# Designing a nanobody against UPF0122 protein H9702_09440

Our target is the UPF0122 protein H9702_09440 from Erysipelotrichaceae, or possibly one domain of it. The site is a mostly helical surface where hydrophobic side chains lie among charged ones.

Target sequence: MTTRKDPFEINLLLDAYETLLTPKQQEVMRLHYREDFSLSEISEALSISRAGALDHIRRASDSLYDYEQRLHLLSRNAELRTLLPALRVHCDRQGQAIIDQLEDLIS

Starting nanobody: QVQLQESGGGLVQPGGSLRLSCAASGDISRFYVMGWYRQSPGKQRELVATISGSGRIVHVYSVKGRFTISRENAKNAWYLQMNSLKPEDTGVYYCHAIFGVLRESWGQGTQVTVSS

Structure prediction before any mutation:
């Protein structure tokens, strides 16, 4: 059983990349991760099999991770969260205020 | 949870070289940031170098030109090549990874001592 499916991380990937998924994938992912529908509930709502719903979820999830591997939006924010504290120790008060704004922007 | 294990620390003379390795239990091609930190006696842990998921590299000023971070995705490892070592480089070196938004791991640390 895999433990790599983190609903919190999937929702962040959806915030960043959901419009790159097909319309069907977007709908299935919203039902599952944002509305907390079970596979049975998705099956009923969309008139598809449970296996079909699961397949859409798995393919969409794989695509989201692939998009991040290619586009690096989340990793760039993580990189900034690492670098900004290191920069802070070299800044005066005015520079630290700008860093506060940057940290707020990427939070 | 991703586990990280450092190796390659030791005692070396000033001007010498060491290569640190960090082995990860997970697939590093998906990590957001891979890094090295160090903690000198009596000081706070400080950033040394990072390599991002896109391959962008940062070295802090005090080590720029002397240290080089690199990664090897096939081996799930990243490295810190340390050349022209100075006594002020002495400390415990930790590898660090950010592999999700709220997911990070630290290694246990490896001692680097630069002295005659």
């Amino acid at each position: 059983m895999t433990t790599r499916k983190d609903p919190f991380e999937i929702n962040l990937l959806l915030d960043a990349y959901e419009t790159l998924l097909t319309p069907k994938q977007q709908e299935v992912m919203r039902l599952h991760y944002r509305e907390d529908f079970s596979l049975s509930e998705i099956s009923e709502a969309l008139s598809i099999s449970r296996a079909g719903a699961l397949d859409h979820i798995r393919r969409a999830s794989d695509s989201l991770y692939d998009y991040e591997q290619r586009l690096h939006l989340l990793s760039r924010n993580a990189e900034l969260r690492t670098l900004l504290p290191a920069l802070r120790v070299h800044c005066d008060r005015q520079g630290q205020a700008i860093i506060d704004q940057l940290e707020d922007l990427i939070s | 949870q991703v586990q990280l294990q450092e190796s390659g620390g030791g005692l070396v003379q000033p001007g010498g070289s060491l290569r640190l390795s960090c082995a990860a239990s997970g697939d590093i091609s998906r990590f957001y940031v891979m890094g090295w930190y160090r903690q000198s006696p009596g000081k706070q842990r400080e950033l040394v170098a990072t390599i991002s998921g896109s391959g962008r590299i940062v070295h802090v000023y005090s080590v720029k030109g002397r240290f080089t971070i690199s990664r090897e995705n096939a081996k799930n490892a990243w490295y810190l090549q340390m050349n022209s070592l100075k006594p002020e480089d002495t400390g415990v070196y930790y590898c660090h990874a950010i592999f999700g938004v709220l997911r990070e791991s630290w290694g246990q640390g490896t001692q680097v001592t630069v002295s005659s």

Residues are numbered sequentially along each chain, without an antibody numbering scheme. Every structure here is modelled, and every effect on binding is a computed judgment of that model's interface, never a measurement.

At the start, all three binding loops, CDR1, CDR2 and CDR3, reach the target. Each round makes replacements in the best nanobody so far, which we call the working design.

Round 1. We begin with V33S+S52K+I98F, one replacement in each loop. Binder Val33 rests on target Ala78 and Glu79, Ser52 grazes Glu79, and Ile98 lies against Ala78. Predicted affinity is far lower, so we keep the starting design. No reliable binding pose emerges. Disturbed packing around Ala78 is one possible cause, but we cannot separate the three changes.

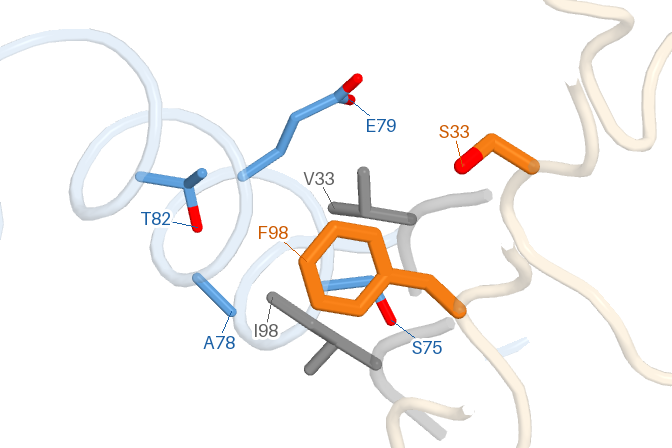
I98F and V33S near target Ala78 and Glu79, with old side chains in gray, new ones in orange and target residues in blue. In every panel, a dashed line is a polar contact in that particular model; the discussion ignores those that don't recur across predictions.

Round 2. Next comes G53L+G100S. These glycines, in CDR2 and CDR3, only brush target His72 and Glu9, respectively. Predicted affinity is essentially unchanged, and the pair is set aside. Leu53 makes little contact, while Ser100 hydrogen-bonds to Glu9. Binder Leu102 gains packing and Ser54 loses some, so the effects may cancel.

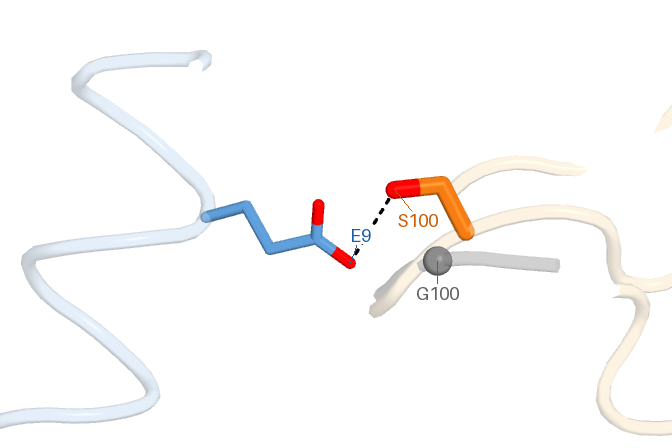
G100S beside target Glu9.

Round 3. Now consider Y32V+S52H. In CDR1, Tyr32 hydrogen-bonds to target Glu9 and lies across Glu68, Leu74, Ser75 and Ala78; binder Ser52 hardly reaches target Glu79. The pair is computed to be favorable and gives us a new working design. Val32 retains only Ser75, while His52 hydrogen-bonds to Glu79 and meets target Leu83. The nanobody also shifts, bringing its Val101 against target Glu9, Leu13 and Tyr65, which may repay the lost tyrosine contacts.

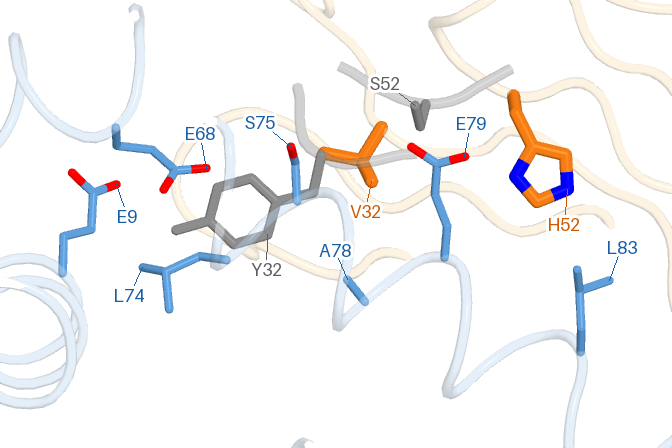
Y32V and S52H with target Glu9, Ser75, Glu79 and Leu83.

Round 4. V101A shortens the CDR3 valine that sits against target Glu9, Leu12, Leu13 and Tyr65. Predicted affinity is much lower, and valine stays. The variant cannot be placed with confidence, suggesting that this arrangement depends on the valine filling a largely hydrophobic patch.

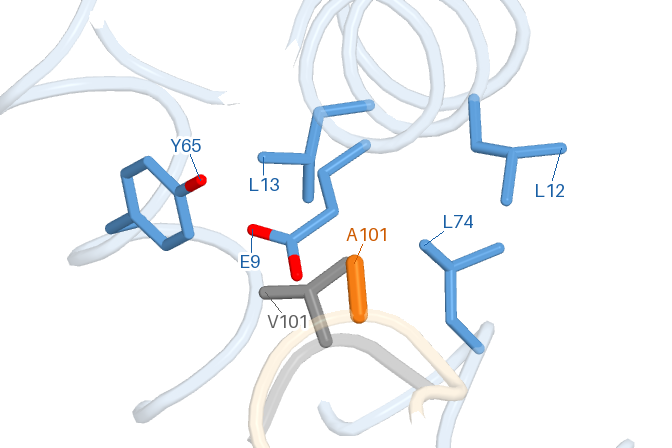
V101A beside target Glu9, Leu12, Leu13 and Tyr65.

Round 5. H52A+V101A combines that replacement with removal of the histidine touching target Glu79 and Leu83. This is computed to be strongly unfavorable, and we keep neither. Ala52 touches Glu79 without a hydrogen bond, Ala101 reaches only target Glu9 and Leu12, and binder Arg103 loses its salt bridge to Glu9. Given round 4, V101A could be enough to explain the loss.

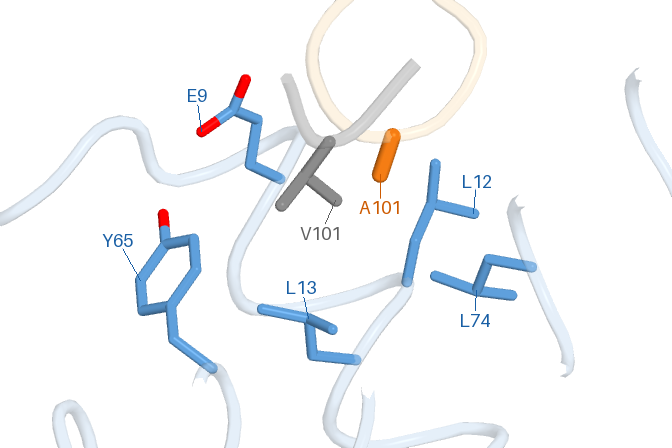
V101A with target Glu9, Leu12, Leu13 and Tyr65.

Round 6. L102Y puts an aromatic ring in CDR3, where leucine contacts target Leu12 and Leu74. The result is a far lower predicted affinity, so the working design stands. There is no trustworthy pose to inspect; perhaps the loop, as it sits in this design, cannot accommodate the ring.

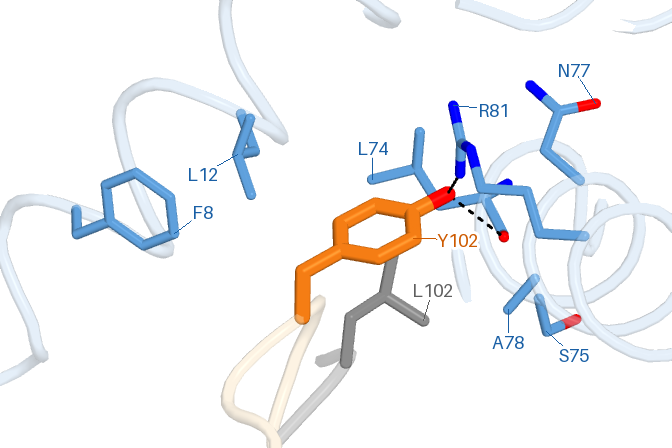
L102Y among target Leu12, Leu74, Ala78 and Arg81.

Round 7. We turn to V33L+V101P+R103G. Binder Val33 skims target Thr82, Val101 occupies the patch around target Leu12, and Arg103 forms salt bridges with target Asp6 and Glu9 while leaning on Phe8. The set is computed to be highly unfavorable and is dropped. No convincing complex forms in the model. Glycine removes a positive charge and proline constrains the backbone, and either might unsettle CDR3.

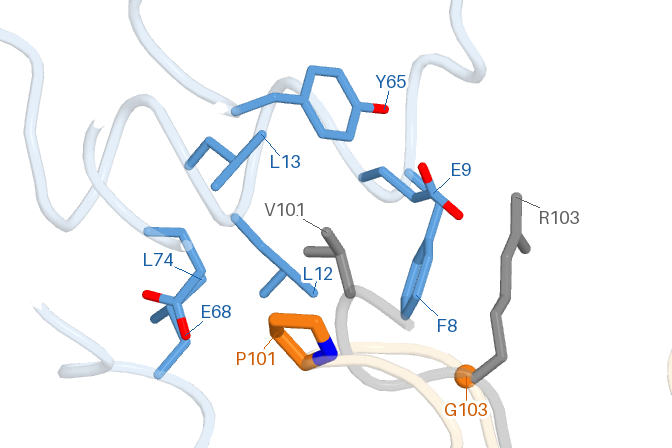
V101P and R103G, overlaid on the earlier pose, near target Phe8, Glu9 and Leu12.

Round 8. V32H+V58N+L102I alters all three loops. Binder Val32 touches target Ser75, Val58 touches Leu83, and Leu102 touches Leu12 and Leu74. Predicted affinity ends up far lower, and nothing carries forward. The pose is uncertain. A polar asparagine may be a poor partner for Leu83, though the other replacements could matter as much.

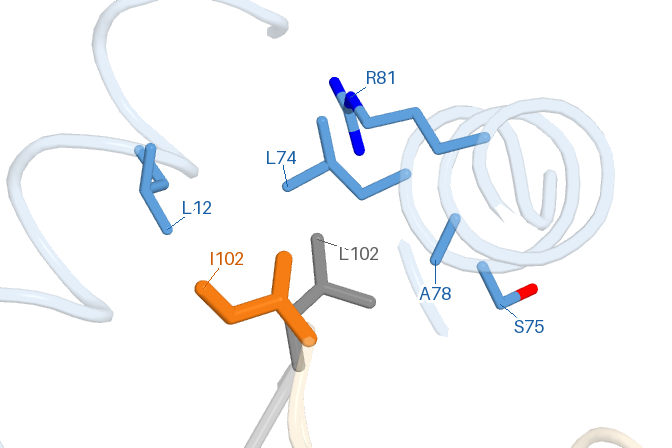
L102I near target Leu12 and Leu74.

Round 9. H52S restores the original serine where histidine hydrogen-bonds to target Glu79 and contacts Leu83. Predicted affinity holds about level, and His52 remains. Serine still touches Glu79 but makes neither of those other interactions. They therefore seem dispensable, which points to Y32V as the likelier source of the gain in round 3.

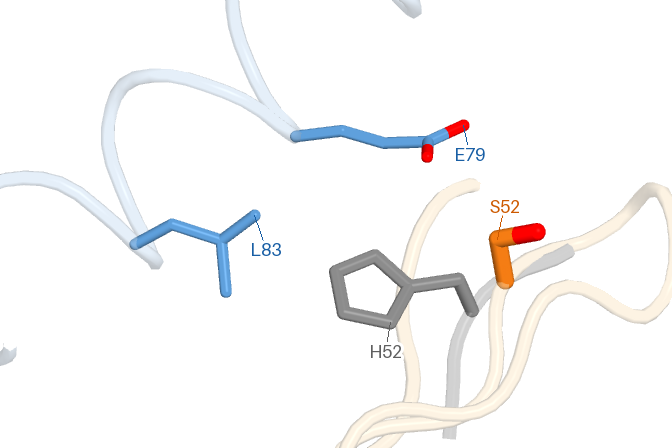
H52S with target Glu79 and Leu83.

Round 10. V101G removes the side chain lying against target Glu9, Leu12, Leu13 and Tyr65. The replacement is computed to be very unfavorable, and we retain valine. As in round 4, no dependable pose appears. Lost packing is a plausible reason, perhaps compounded by glycine's flexibility.

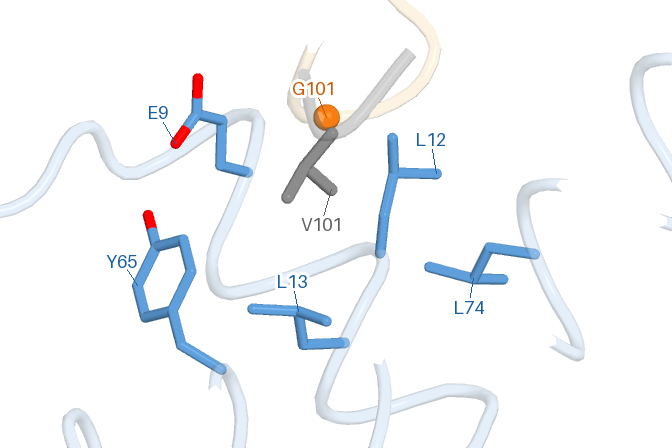
V101G, overlaid on the earlier pose, beside target Leu12, Leu13 and Tyr65.

Round 11. Now we have R30S+V32Y+V101A. In CDR1, Arg30 grazes target Gln69 and Val32 touches Ser75, while Val101 of CDR3 still fills its patch. Predicted affinity is higher, and all three enter the working design. The pose moves: Tyr32 again covers target Glu68, Leu74, Ser75 and Ala78, and binder His52 trades its hydrogen bond from Glu79 to Ser75. Ser30 makes only faint contact, and Ala101 rests on target Glu9. Plausibly, the restored tyrosine supports an arrangement that no longer needs valine at 101, although no single replacement can take the credit.

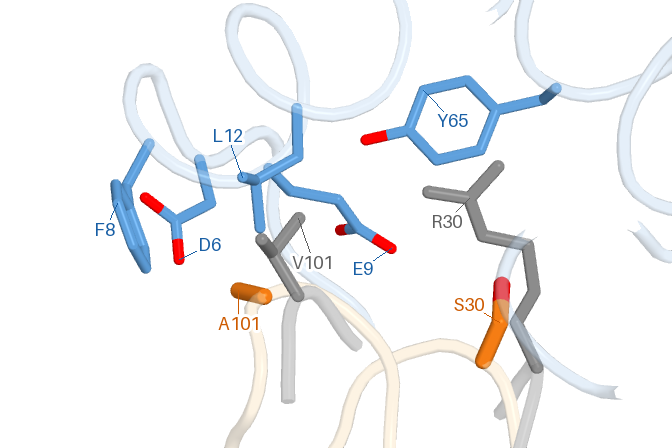
V101A and R30S near target Glu9, Leu12 and Tyr65, with the old binder overlaid on the new pose.

Round 12. Y32N+A101S puts small polar groups in place of the tyrosine spanning target Glu68, Leu74, Ser75 and Ala78 and the alanine on Glu9. Here predicted affinity is much lower, and both are discarded. The model finds no secure placement. Possibly neither position now offers enough nonpolar surface to anchor the nanobody.

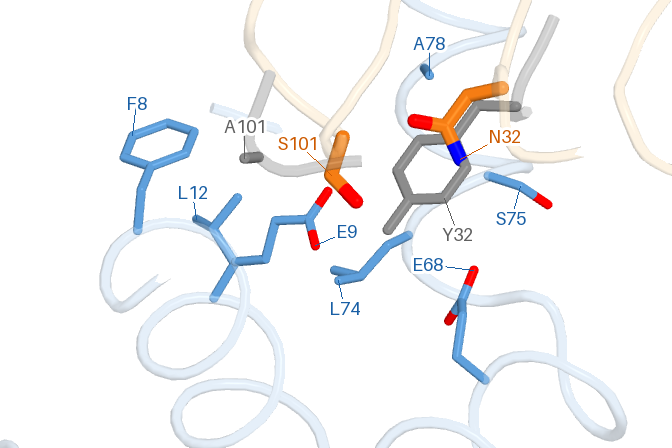
Y32N and A101S with target Glu9, Leu74, Ser75 and Ala78.

Round 13. Take V33E+H52Q. Binder Val33 lies on target Ala78 and Glu79; His52 contacts target His72, Arg76 and Glu79 and hydrogen-bonds to Ser75. The pair is computed to be sharply unfavorable, leaving the working design unchanged. Without a reliable pose we can only infer a cause, such as repulsion between the new glutamate and Glu79.

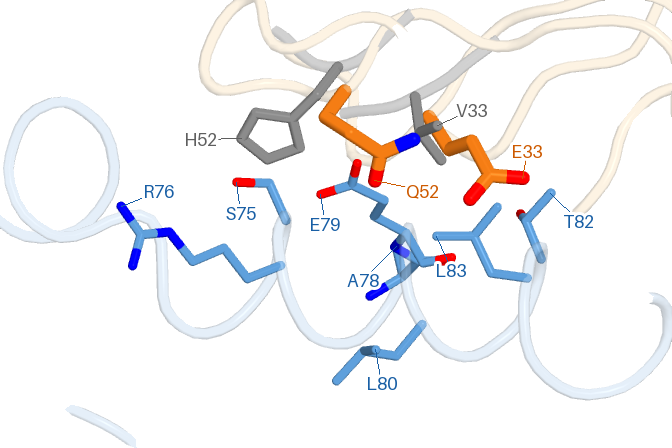
H52Q and V33E, overlaid on the earlier pose, near target Ser75, Ala78 and Glu79.

Round 14. L102Y comes up again, with the leucine now resting on target Leu12. Predicted affinity is higher, and we carry the tyrosine forward. It keeps Leu12, adds target Leu74, Ala78 and Arg81, and hydrogen-bonds to the backbone of Leu74. The ring offers a broad surface and the hydroxyl a polar anchor. The contrast with round 6 suggests that the changes of round 11 made room for it.

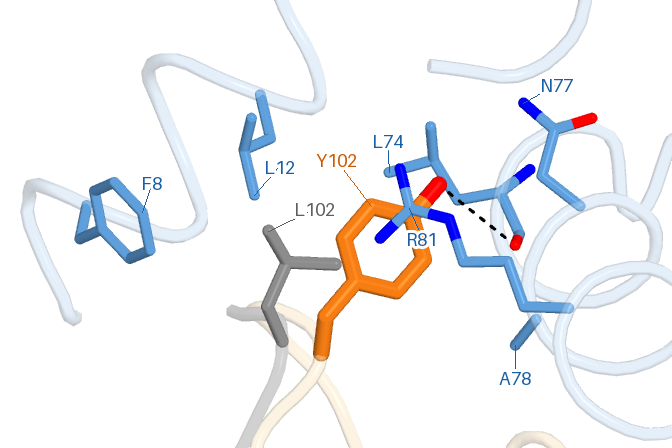
L102Y among target Leu12, Leu74, Ala78 and Arg81.

Round 15. I98A+G100R+R103S falls entirely within CDR3. Ile98 contacts target Ala78, Gly100 brushes Glu9, and Arg103 pairs with Asp6. Together they are computed to be strongly unfavorable, and none is kept. Arg100 reaches Glu9, but Ala98 scarcely meets Ala78 and Ser103 has no stable partner. The pose shifts, and binder Tyr102 loses its hydrogen bond. The new arginine apparently cannot compensate for these losses.

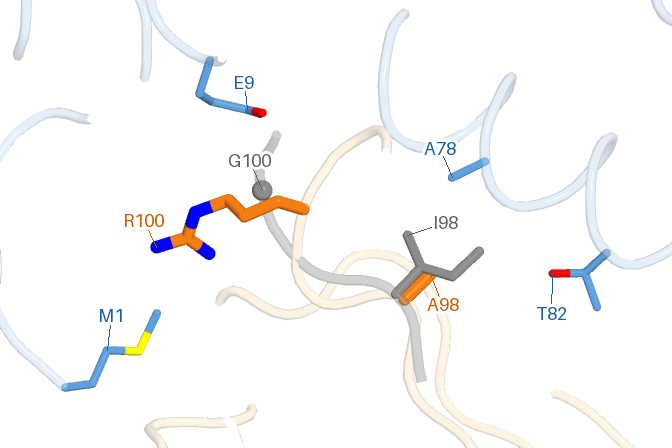
G100R and I98A with target Glu9 and Ala78.

Round 16. In S29F+Y102V+R103K, Ser29 of CDR1 starts out grazing target Glu9, Tyr102 is nestled around target Leu74, and Arg103 pairs with Asp6. Predicted affinity is far lower, so the working design stays. Phe29 only skims Asp6, and Lys103 preserves the salt bridge. Val102 reaches just target Phe8 and Leu12, making the lost tyrosine the likeliest cause, though it is not isolated.

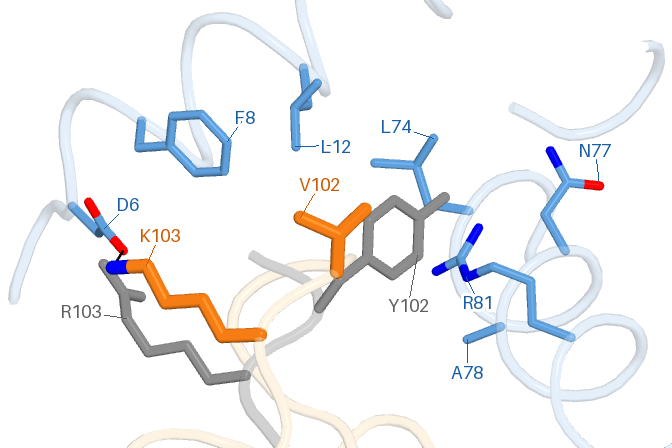
Y102V and R103K near target Asp6, Phe8, Leu12 and Leu74.

The best design overall comes from round 14. It carries R30S+S52H+V101A+L102Y relative to the start, with a far higher predicted affinity and a confidently modelled interface.

Final nanobody: QVQLQESGGGLVQPGGSLRLSCAASGDISSFYVMGWYRQSPGKQRELVATIHGSGRIVHVYSVKGRFTISRENAKNAWYLQMNSLKPEDTGVYYCHAIFGAYRESWGQGTQVTVSS

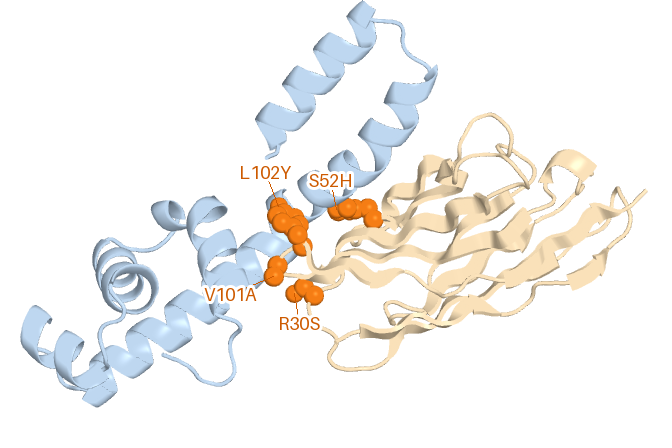
The final complex, with the target pale blue, the binder pale orange and side chains that differ from the start as orange spheres.

So what does this target want? The predictions favor covering its Leu74 and Ala78 with tyrosines at binder positions 32 and 102, the latter also hydrogen-bonding to the target backbone. Aliphatic Val33 and Ile98 complete the packing on Ala78, while binder Val58 and framework Leu47 meet target Leu83 and Ala86. Around these, the favored design pairs its positive Arg103 and Arg56 with target Asp6 and Glu79, and its polar His52 with Ser75. Most of these supporting positions are never tested alone.

The predictions disfavor combinations that put polar residues at binder positions 33 or 58, or that strip CDR3 of its packing and its charge at 103. Other preferences depend on context: with Val32, the nanobody is predicted to prefer valine at 101 and leucine at 102, whereas with Ser30 and Tyr32 it accepts Ala101 and favors Tyr102. Avoid shrinking positions 32 and 101 together, and judge each replacement in the pose it has to fit.